# Substitutions in a nanobody against a lipoprotein

The starting design is a nanobody that sits against its target, a lipoprotein, mainly through CDR2 and CDR3. All structures and binding outcomes here are computed predictions, not experimental measurements.

Target sequence: MKTRLLSTAIAAATLLALPATAACYADYKAKQDNPLKLHYGVIELPDVACGSAQDAAPEVSRRIAADGWTLLNVLGVFDDAGLDERKASAGPYFLRY

Starting nanobody: EVQLVESGGGLVQAGGSLRLFCAASGFTVSSYQISWLRQAPGKRREWVALIQTDGDTYYADSVKDRFTISRDNAKNTVSLQMNSLKPEDTAIYFCARGNRYSISIAVESYDYWGQGTQVTVSS

A model of the two together, with the target as the first chain:
Amino acid sequence: MKTRLLSTAIAAATLLALPATAACYADYKAKQDNPLKLHYGVIELPDVACGSAQDAAPEVSRRIAADGWTLLNVLGVFDDAGLDERKASAGPYFLRY
Amino acid sequence: EVQLVESGGGLVQAGGSLRLFCAASGFTVSSYQISWLRQAPGKRREWVALIQTDGDTYYADSVKDRFTISRDNAKNTVSLQMNSLKPEDTAIYFCARGNRYSISIAVESYDYWGQGTQVTVSS
Repeated sequence: MKTRLLSTAIAAATLLALPATAACYADYKAKQDNPLKLHYGVIELPDVACGSAQDAAPEVSRRIAADGWTLLNVLGVFDDAGLDERKASAGPYFLRY
Repeated sequence: EVQLVESGGGLVQAGGSLRLFCAASGFTVSSYQISWLRQAPGKRREWVALIQTDGDTYYADSVKDRFTISRDNAKNTVSLQMNSLKPEDTAIYFCARGNRYSISIAVESYDYWGQGTQVTVSS
């Protein structure tokens, strides 16, 4: 006498946690001419621009150009831990663009 | 305690040269942008030159090609070589430091100042 158990397949919806992408930032130097102006800024980057200062430069250059800034160079890329030490130096250019 | 002390000022004839020094204590000069600013009698303080942490230098148009800023990390000093001096260069010269990452030329961006050194250029 063979008892057949009906197997109910419970499809467990695995909640895939959305990847918590660490926010990525760059700091940079920029200038305007006639008259000379210089600023230090901090800008949030998309992941595709986050590999290096070299990878970040086209993204940073494009975004600051809308306000007439020429990128001198990206100094580095960093995560949230780098924000506090840079905030006072960036001043009005902290996460402005 | 952060301190900046200027020296090397004096009286010089037009066309002459002078070298100013800024001695820093309480911080490492290579870790900050250091600027020279000046104030002529009856005028507002104006930016003259700066050296950034990476060694990049910038100059006001009025002094470009005549003045050279440099840094001596071993002595913890910044200097300003001033050539081809003009009567219009007569001023009190200050060295100043801003925040760690700052590169602004705006006078209000500097937190620490020396007492200044007088430069007088006679015609």

Numbering is sequential along each chain and follows no antibody scheme. In CDR2, Asp54 and Asp56 form salt bridges with target Lys29, and Gln52 hydrogen-bonds to it. The binder's Trp47, Tyr58, Ile103 and Ile105 cover a patch running from target Leu36 to Tyr40. In CDR3, Asn99 and Tyr101 reach a helical region spanning target Glu85 to Ser89. Each trial modifies the parent, the best nanobody so far.

## Trial 1: p.Asn99Val + p.Ser104Val

Together, p.Asn99Val + p.Ser104Val are predicted to be severely damaging. Valine 99 still touches target Ser89 but cannot reproduce the asparagine's hydrogen bond to the Ala88 backbone. Position 104 loses its faint contact with target Leu38. The missing bond is a plausible cause, though either substitution could be responsible.

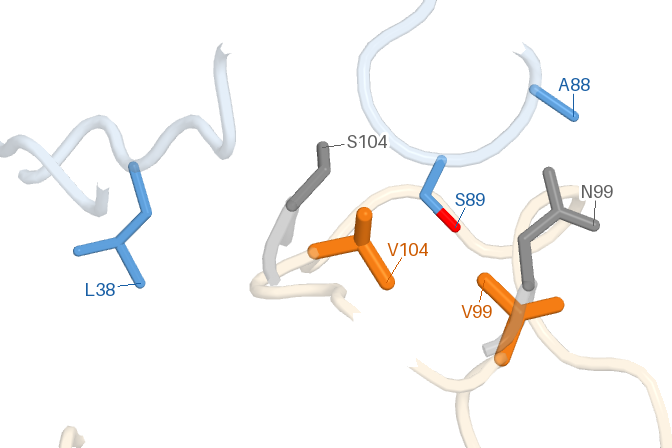
Substitutions p.Asn99Val + p.Ser104Val, with old side chains gray, new ones orange and target Leu38, Ala88 and Ser89 blue. Dashes in these pictures mark polar contacts in a single prediction; a bond that most other predictions lack is treated as absent in the text.

## Trial 2: p.Tyr101Ser + p.Ser102Val

A large predicted loss follows p.Tyr101Ser + p.Ser102Val, and the variant cannot be placed reliably. In the parent, Tyr101 lies against target Tyr40, Glu85, Arg86 and Ser89 and hydrogen-bonds to Glu85, while Ser102 only grazes Ser89. Removing the ring is the likelier problem.

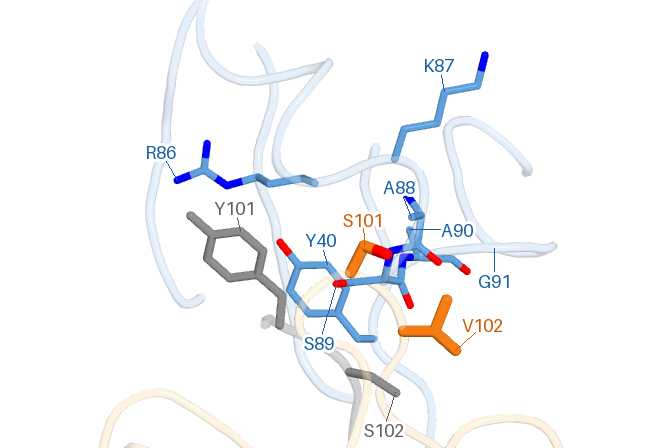
The p.Tyr101Ser + p.Ser102Val variant overlaid on the parent's pose, near target Tyr40, Arg86 and Ser89.

## Trial 3: p.Tyr58Phe + p.Tyr101Gln

With p.Tyr58Phe + p.Tyr101Gln, the design ranks far lower. Gln101 keeps target Tyr40 but lets go of the helical region, suggesting that a flexible amide cannot span both surfaces as tyrosine does. Phe58 trades target Leu36 for Leu72, and its share of the loss is unknown.

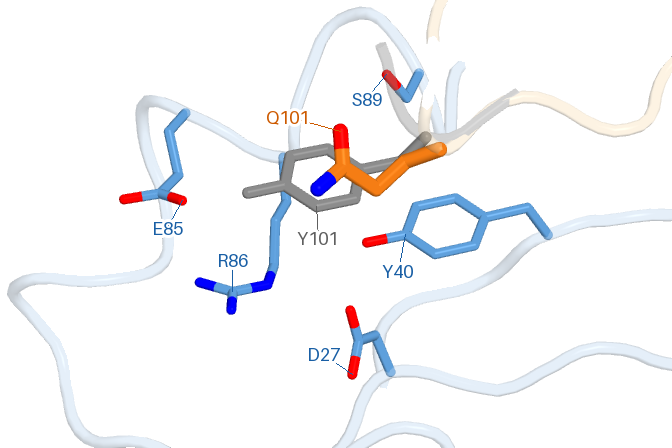
Substitution p.Tyr101Gln with target Tyr40, Glu85, Arg86 and Ser89.

## Trial 4: p.Tyr58Ile

On its own, p.Tyr58Ile is expected to reduce affinity sharply. Isoleucine retains target Leu38 but loses Leu36, and the backbone hydrogen bond from binder Tyr101 to target Ser89 disappears. Hydrophobicity alone seems insufficient here; the ring's breadth and reach probably matter.

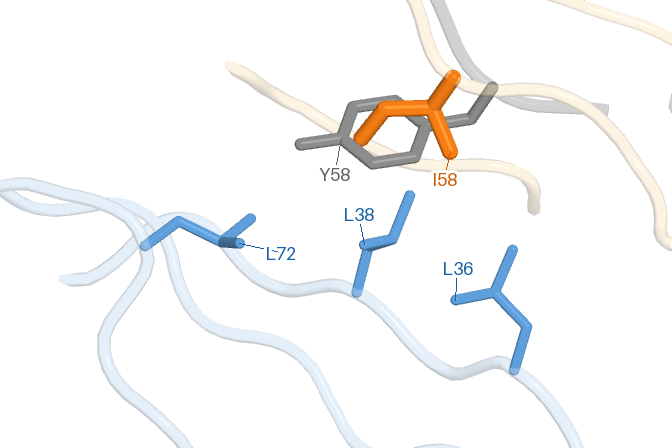
Substitution p.Tyr58Ile beside target Leu36, Leu38 and Leu72.

## Trial 5: p.Asp56Lys + p.Ile105Trp

The predicted effect of p.Asp56Lys + p.Ile105Trp is strongly negative, and no dependable binding mode emerges. Judging from the parent, Lys56 puts a positive charge where an acid pairs with target Lys29, while Trp105 adds bulk against target Leu36 and Leu38. Repulsion, crowding or both could explain it.

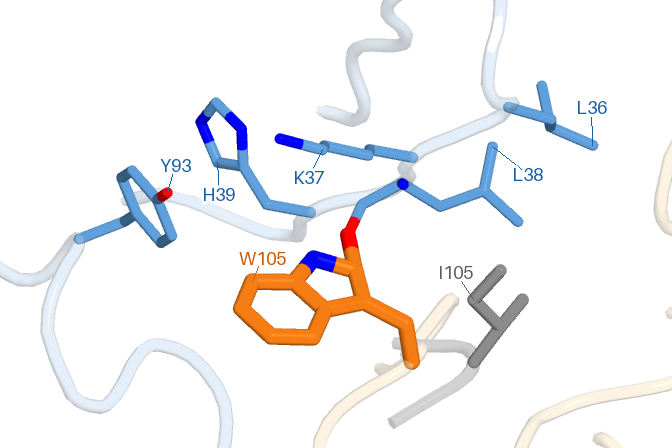
Substitution p.Ile105Trp with target Leu36, Lys37, Leu38 and His39.

## Trial 6: p.Asp54Met + p.Tyr101His

The pair p.Asp54Met + p.Tyr101His ranks much lower, with its placement uncertain. Methionine cannot form the salt bridge to target Lys29. Histidine is aromatic but shorter than tyrosine, so it may fail to reach target Glu85.

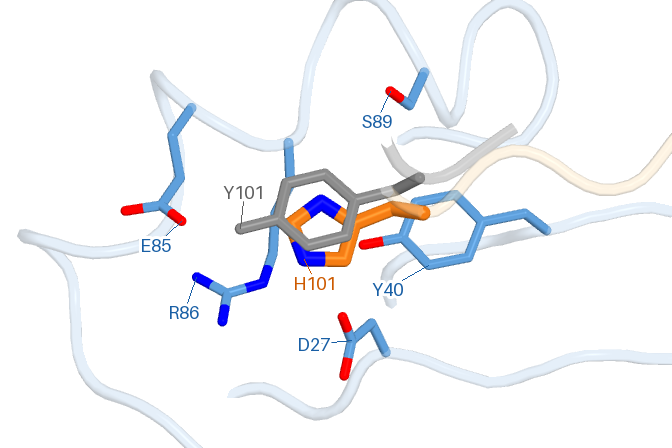
Substitution p.Tyr101His among target Tyr40, Glu85, Arg86 and Ser89.

## Trial 7: p.Tyr59Thr + p.Asn99Asp

Combining p.Tyr59Thr + p.Asn99Asp gives a predicted loss. Position 59 has no lasting contact with the target before or after. Asp99 hydrogen-bonds to target Ser89 instead of the Ala88 backbone, and binder Tyr101 loses its backbone bond to Ser89. Like valine, aspartate lacks a side-chain hydrogen-bond donor, which may be what this site needs.

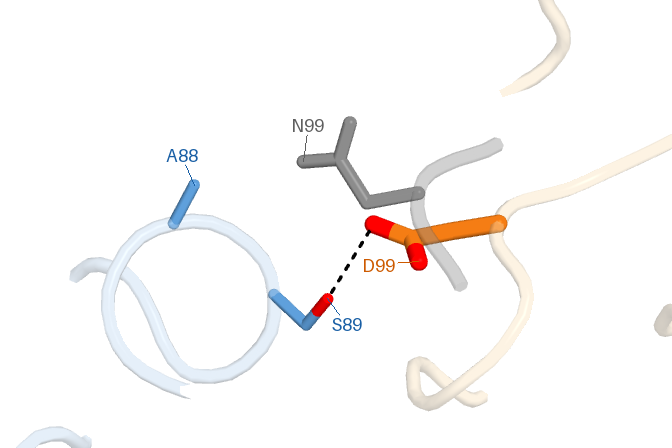
Substitution p.Asn99Asp next to target Ala88 and Ser89.

## Trial 8: p.Ile103Leu

The substitution p.Ile103Leu is predicted to be advantageous, and this variant replaces the starting design as parent. Leucine meets the same target residues: Lys29, Leu38, His39 and Tyr40. Nearby, binder Tyr58 gains target Leu72 while Ile105 eases away from target Leu38. Moving the branch point outward may improve the fit, but the contacts offer no clear explanation.

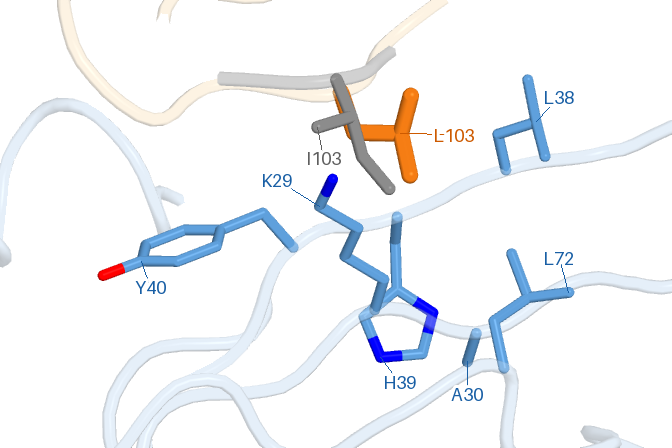
Substitution p.Ile103Leu with target Lys29, Leu38, His39 and Tyr40.

## Trial 9: p.Leu50Trp + p.Ser104Trp

Introducing p.Leu50Trp + p.Ser104Trp is expected to reduce affinity greatly, and the complex has no convincing geometry. Both original residues only brush target Leu38. Such light contact need not mean spare room, and one or both indoles probably crowd the interface.

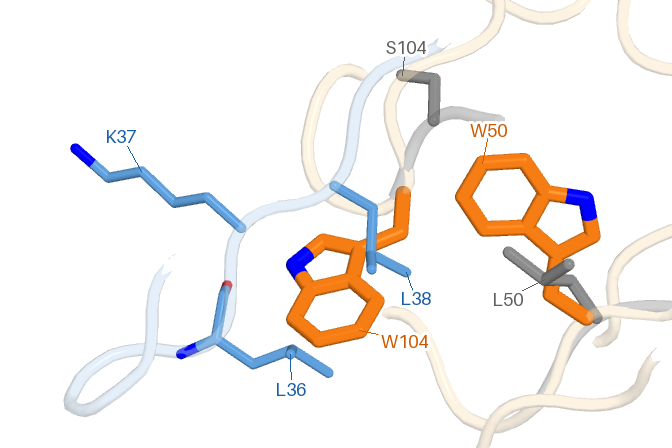
The p.Leu50Trp + p.Ser104Trp variant overlaid on the parent's pose, beside target Leu36, Lys37 and Leu38.

## Trial 10: p.Asp54Gln + p.Arg100Asn

For p.Asp54Gln + p.Arg100Asn, the predicted loss is large and the docking unresolved. Neutral glutamine gives up the salt bridge to target Lys29. The parent's Arg100 bonds to target Ser89 through its backbone, which asparagine could in principle preserve. Suspicion therefore falls on position 54, although it is not isolated.

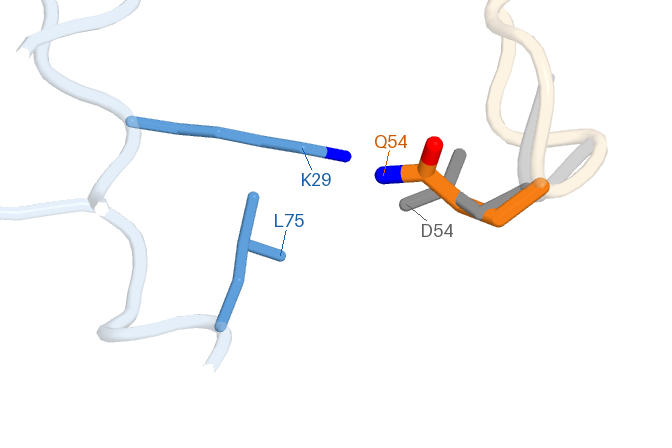
Substitution p.Asp54Gln overlaid on the parent's pose, with target Lys29 and Leu75.

## Trial 11: p.Gln52Glu + p.Arg100Glu

The combination p.Gln52Glu + p.Arg100Glu is predicted to be highly damaging. Glu52 turns a hydrogen bond with target Lys29 into a salt bridge. However, position 100 releases target Ser89, Asn99 leaves target Ala88, and Leu103 loses target Tyr40. The new ion pair apparently cannot offset a loosened CDR3.

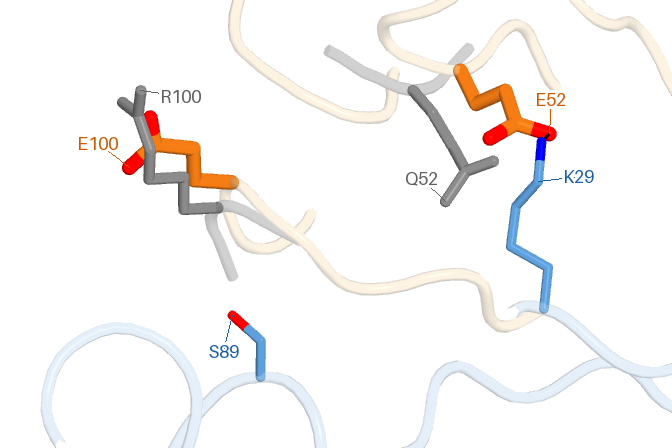
Substitutions p.Gln52Glu + p.Arg100Glu with target Lys29 and Ser89.

## Trial 12: p.Ile105Phe

The p.Ile105Phe variant ranks far lower than its parent. Isoleucine only skims target Leu36 and Leu38, whereas phenylalanine presses against both and adds Lys37. This extra contact does not explain the loss; perhaps accommodating the ring strains the loop.

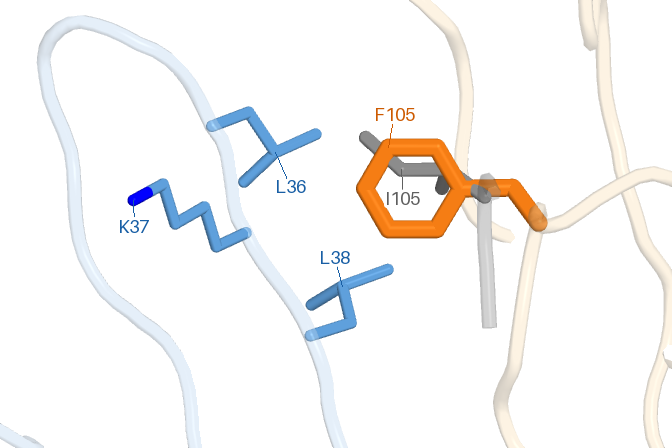
Substitution p.Ile105Phe against target Leu36, Lys37 and Leu38.

## Trial 13: p.Gln52Ala + p.Leu103Phe

A predicted gain comes with p.Gln52Ala + p.Leu103Phe, and both are carried forward. Phe103 keeps the leucine's contacts, reaches target Leu72 and forms a backbone-to-backbone hydrogen bond with target His39. Binder Ile105 settles back onto target Leu36 and Leu38.

Meanwhile, target Lys29 loses its hydrogen bond to position 52 and its salt bridge to binder Asp56, and Asn99 loses its bond to target Ala88. The ring's fuller fit may outweigh these costs, perhaps with alanine making room, but the credit belongs to the pair.

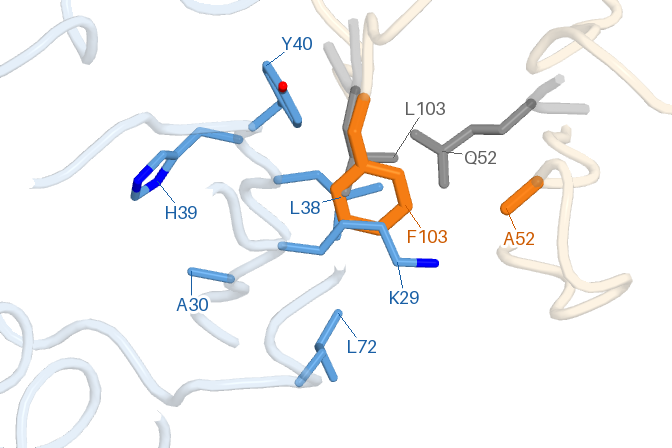
Substitutions p.Gln52Ala + p.Leu103Phe with target Lys29, His39, Tyr40 and Leu72.

## Trial 14: p.Leu50Tyr + p.Tyr58Leu

With p.Leu50Tyr + p.Tyr58Leu, the predicted effect is heavily negative. Tyr50 now rests on target Leu38, but Leu58 scarcely reaches target Leu36 or Leu38, and binder Trp47 comes off Leu36. A ring at 50 seems unable to replace the ring at 58, consistent with the cost of p.Tyr58Ile.

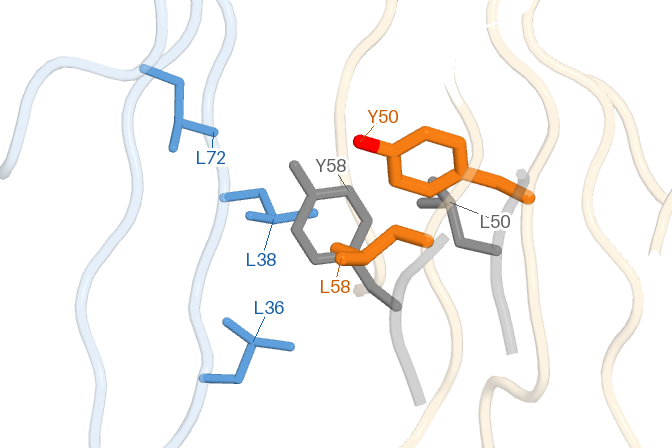
Substitutions p.Leu50Tyr + p.Tyr58Leu near target Leu36, Leu38 and Leu72.

## Trial 15: p.Gln33Asn + p.Ile105Thr

Together, p.Gln33Asn + p.Ile105Thr are expected to enhance affinity, and both enter the parent. Thr105 exchanges target Leu36 for Lys37, stays against Leu38 and hydrogen-bonds to its backbone. Threonine keeps isoleucine's branching while adding a hydroxyl, which plausibly suits an exposed strand backbone. Position 33, in CDR1, makes no persistent target contact, though an indirect contribution remains possible.

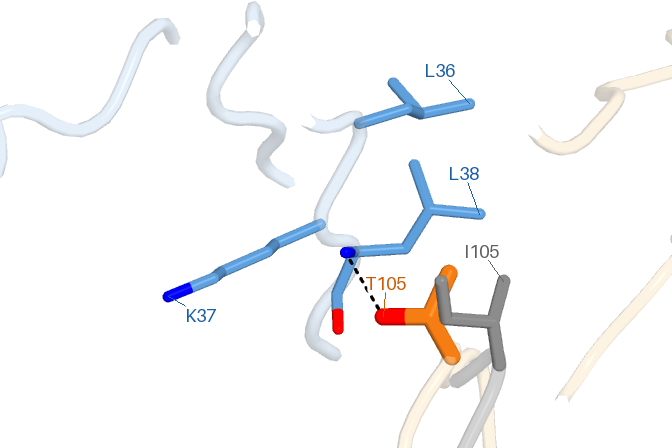
Substitution p.Ile105Thr against target Leu36, Lys37 and Leu38.

## Trial 16: p.Ser104Gly

The substitution p.Ser104Gly ranks lower and is not kept. Neither residue does more than graze the target, but neighbouring Phe103 loses its backbone bond to target His39 and its contact with Tyr40. Glycine's flexibility may unsettle the loop that presents the ring.

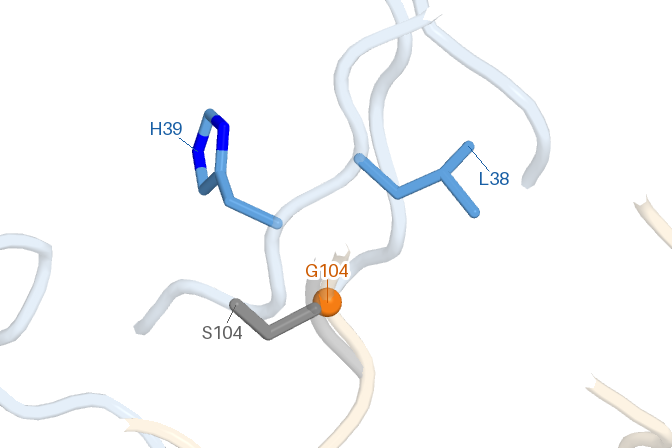
Substitution p.Ser104Gly beside target Leu38 and His39.

## Final design: p.Gln33Asn + p.Gln52Ala + p.Ile103Phe + p.Ile105Thr

The best design comes from trial 15. It ranks far higher than the start, and its interface is confidently predicted.

Final nanobody: EVQLVESGGGLVQAGGSLRLFCAASGFTVSSYNISWLRQAPGKRREWVALIATDGDTYYADSVKDRFTISRDNAKNTVSLQMNSLKPEDTAIYFCARGNRYSFSTAVESYDYWGQGTQVTVSS

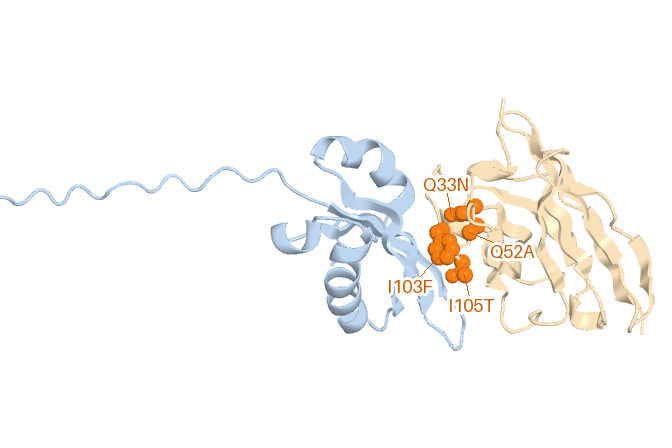
The final complex, with the target pale blue, the binder pale orange and side chains differing from the start as orange spheres.

The predictions favor a binder with aromatic residues at 58, 101 and 103. Tyr58 covers target Leu38 and Leu72, while Tyr101 links target Tyr40 to the helical region. Phe103 lies across the target strands, pairing its backbone with His39 and Tyr40. In support, they favor Trp47 on target Leu36, an acid at 54 facing target Lys29, asparagine at 99, and a small hydroxyl-bearing residue at 105 for the target Leu38 backbone. Several of these preferences rest on paired substitutions, and Trp47 is never varied.

The single substitutions argue against isoleucine at 58, glycine at 104 and a bulky ring at 105. Less directly, the pairs discourage replacing Tyr101, neutralizing Asp54, placing a positive charge at 56, or enlarging positions 50 and 104.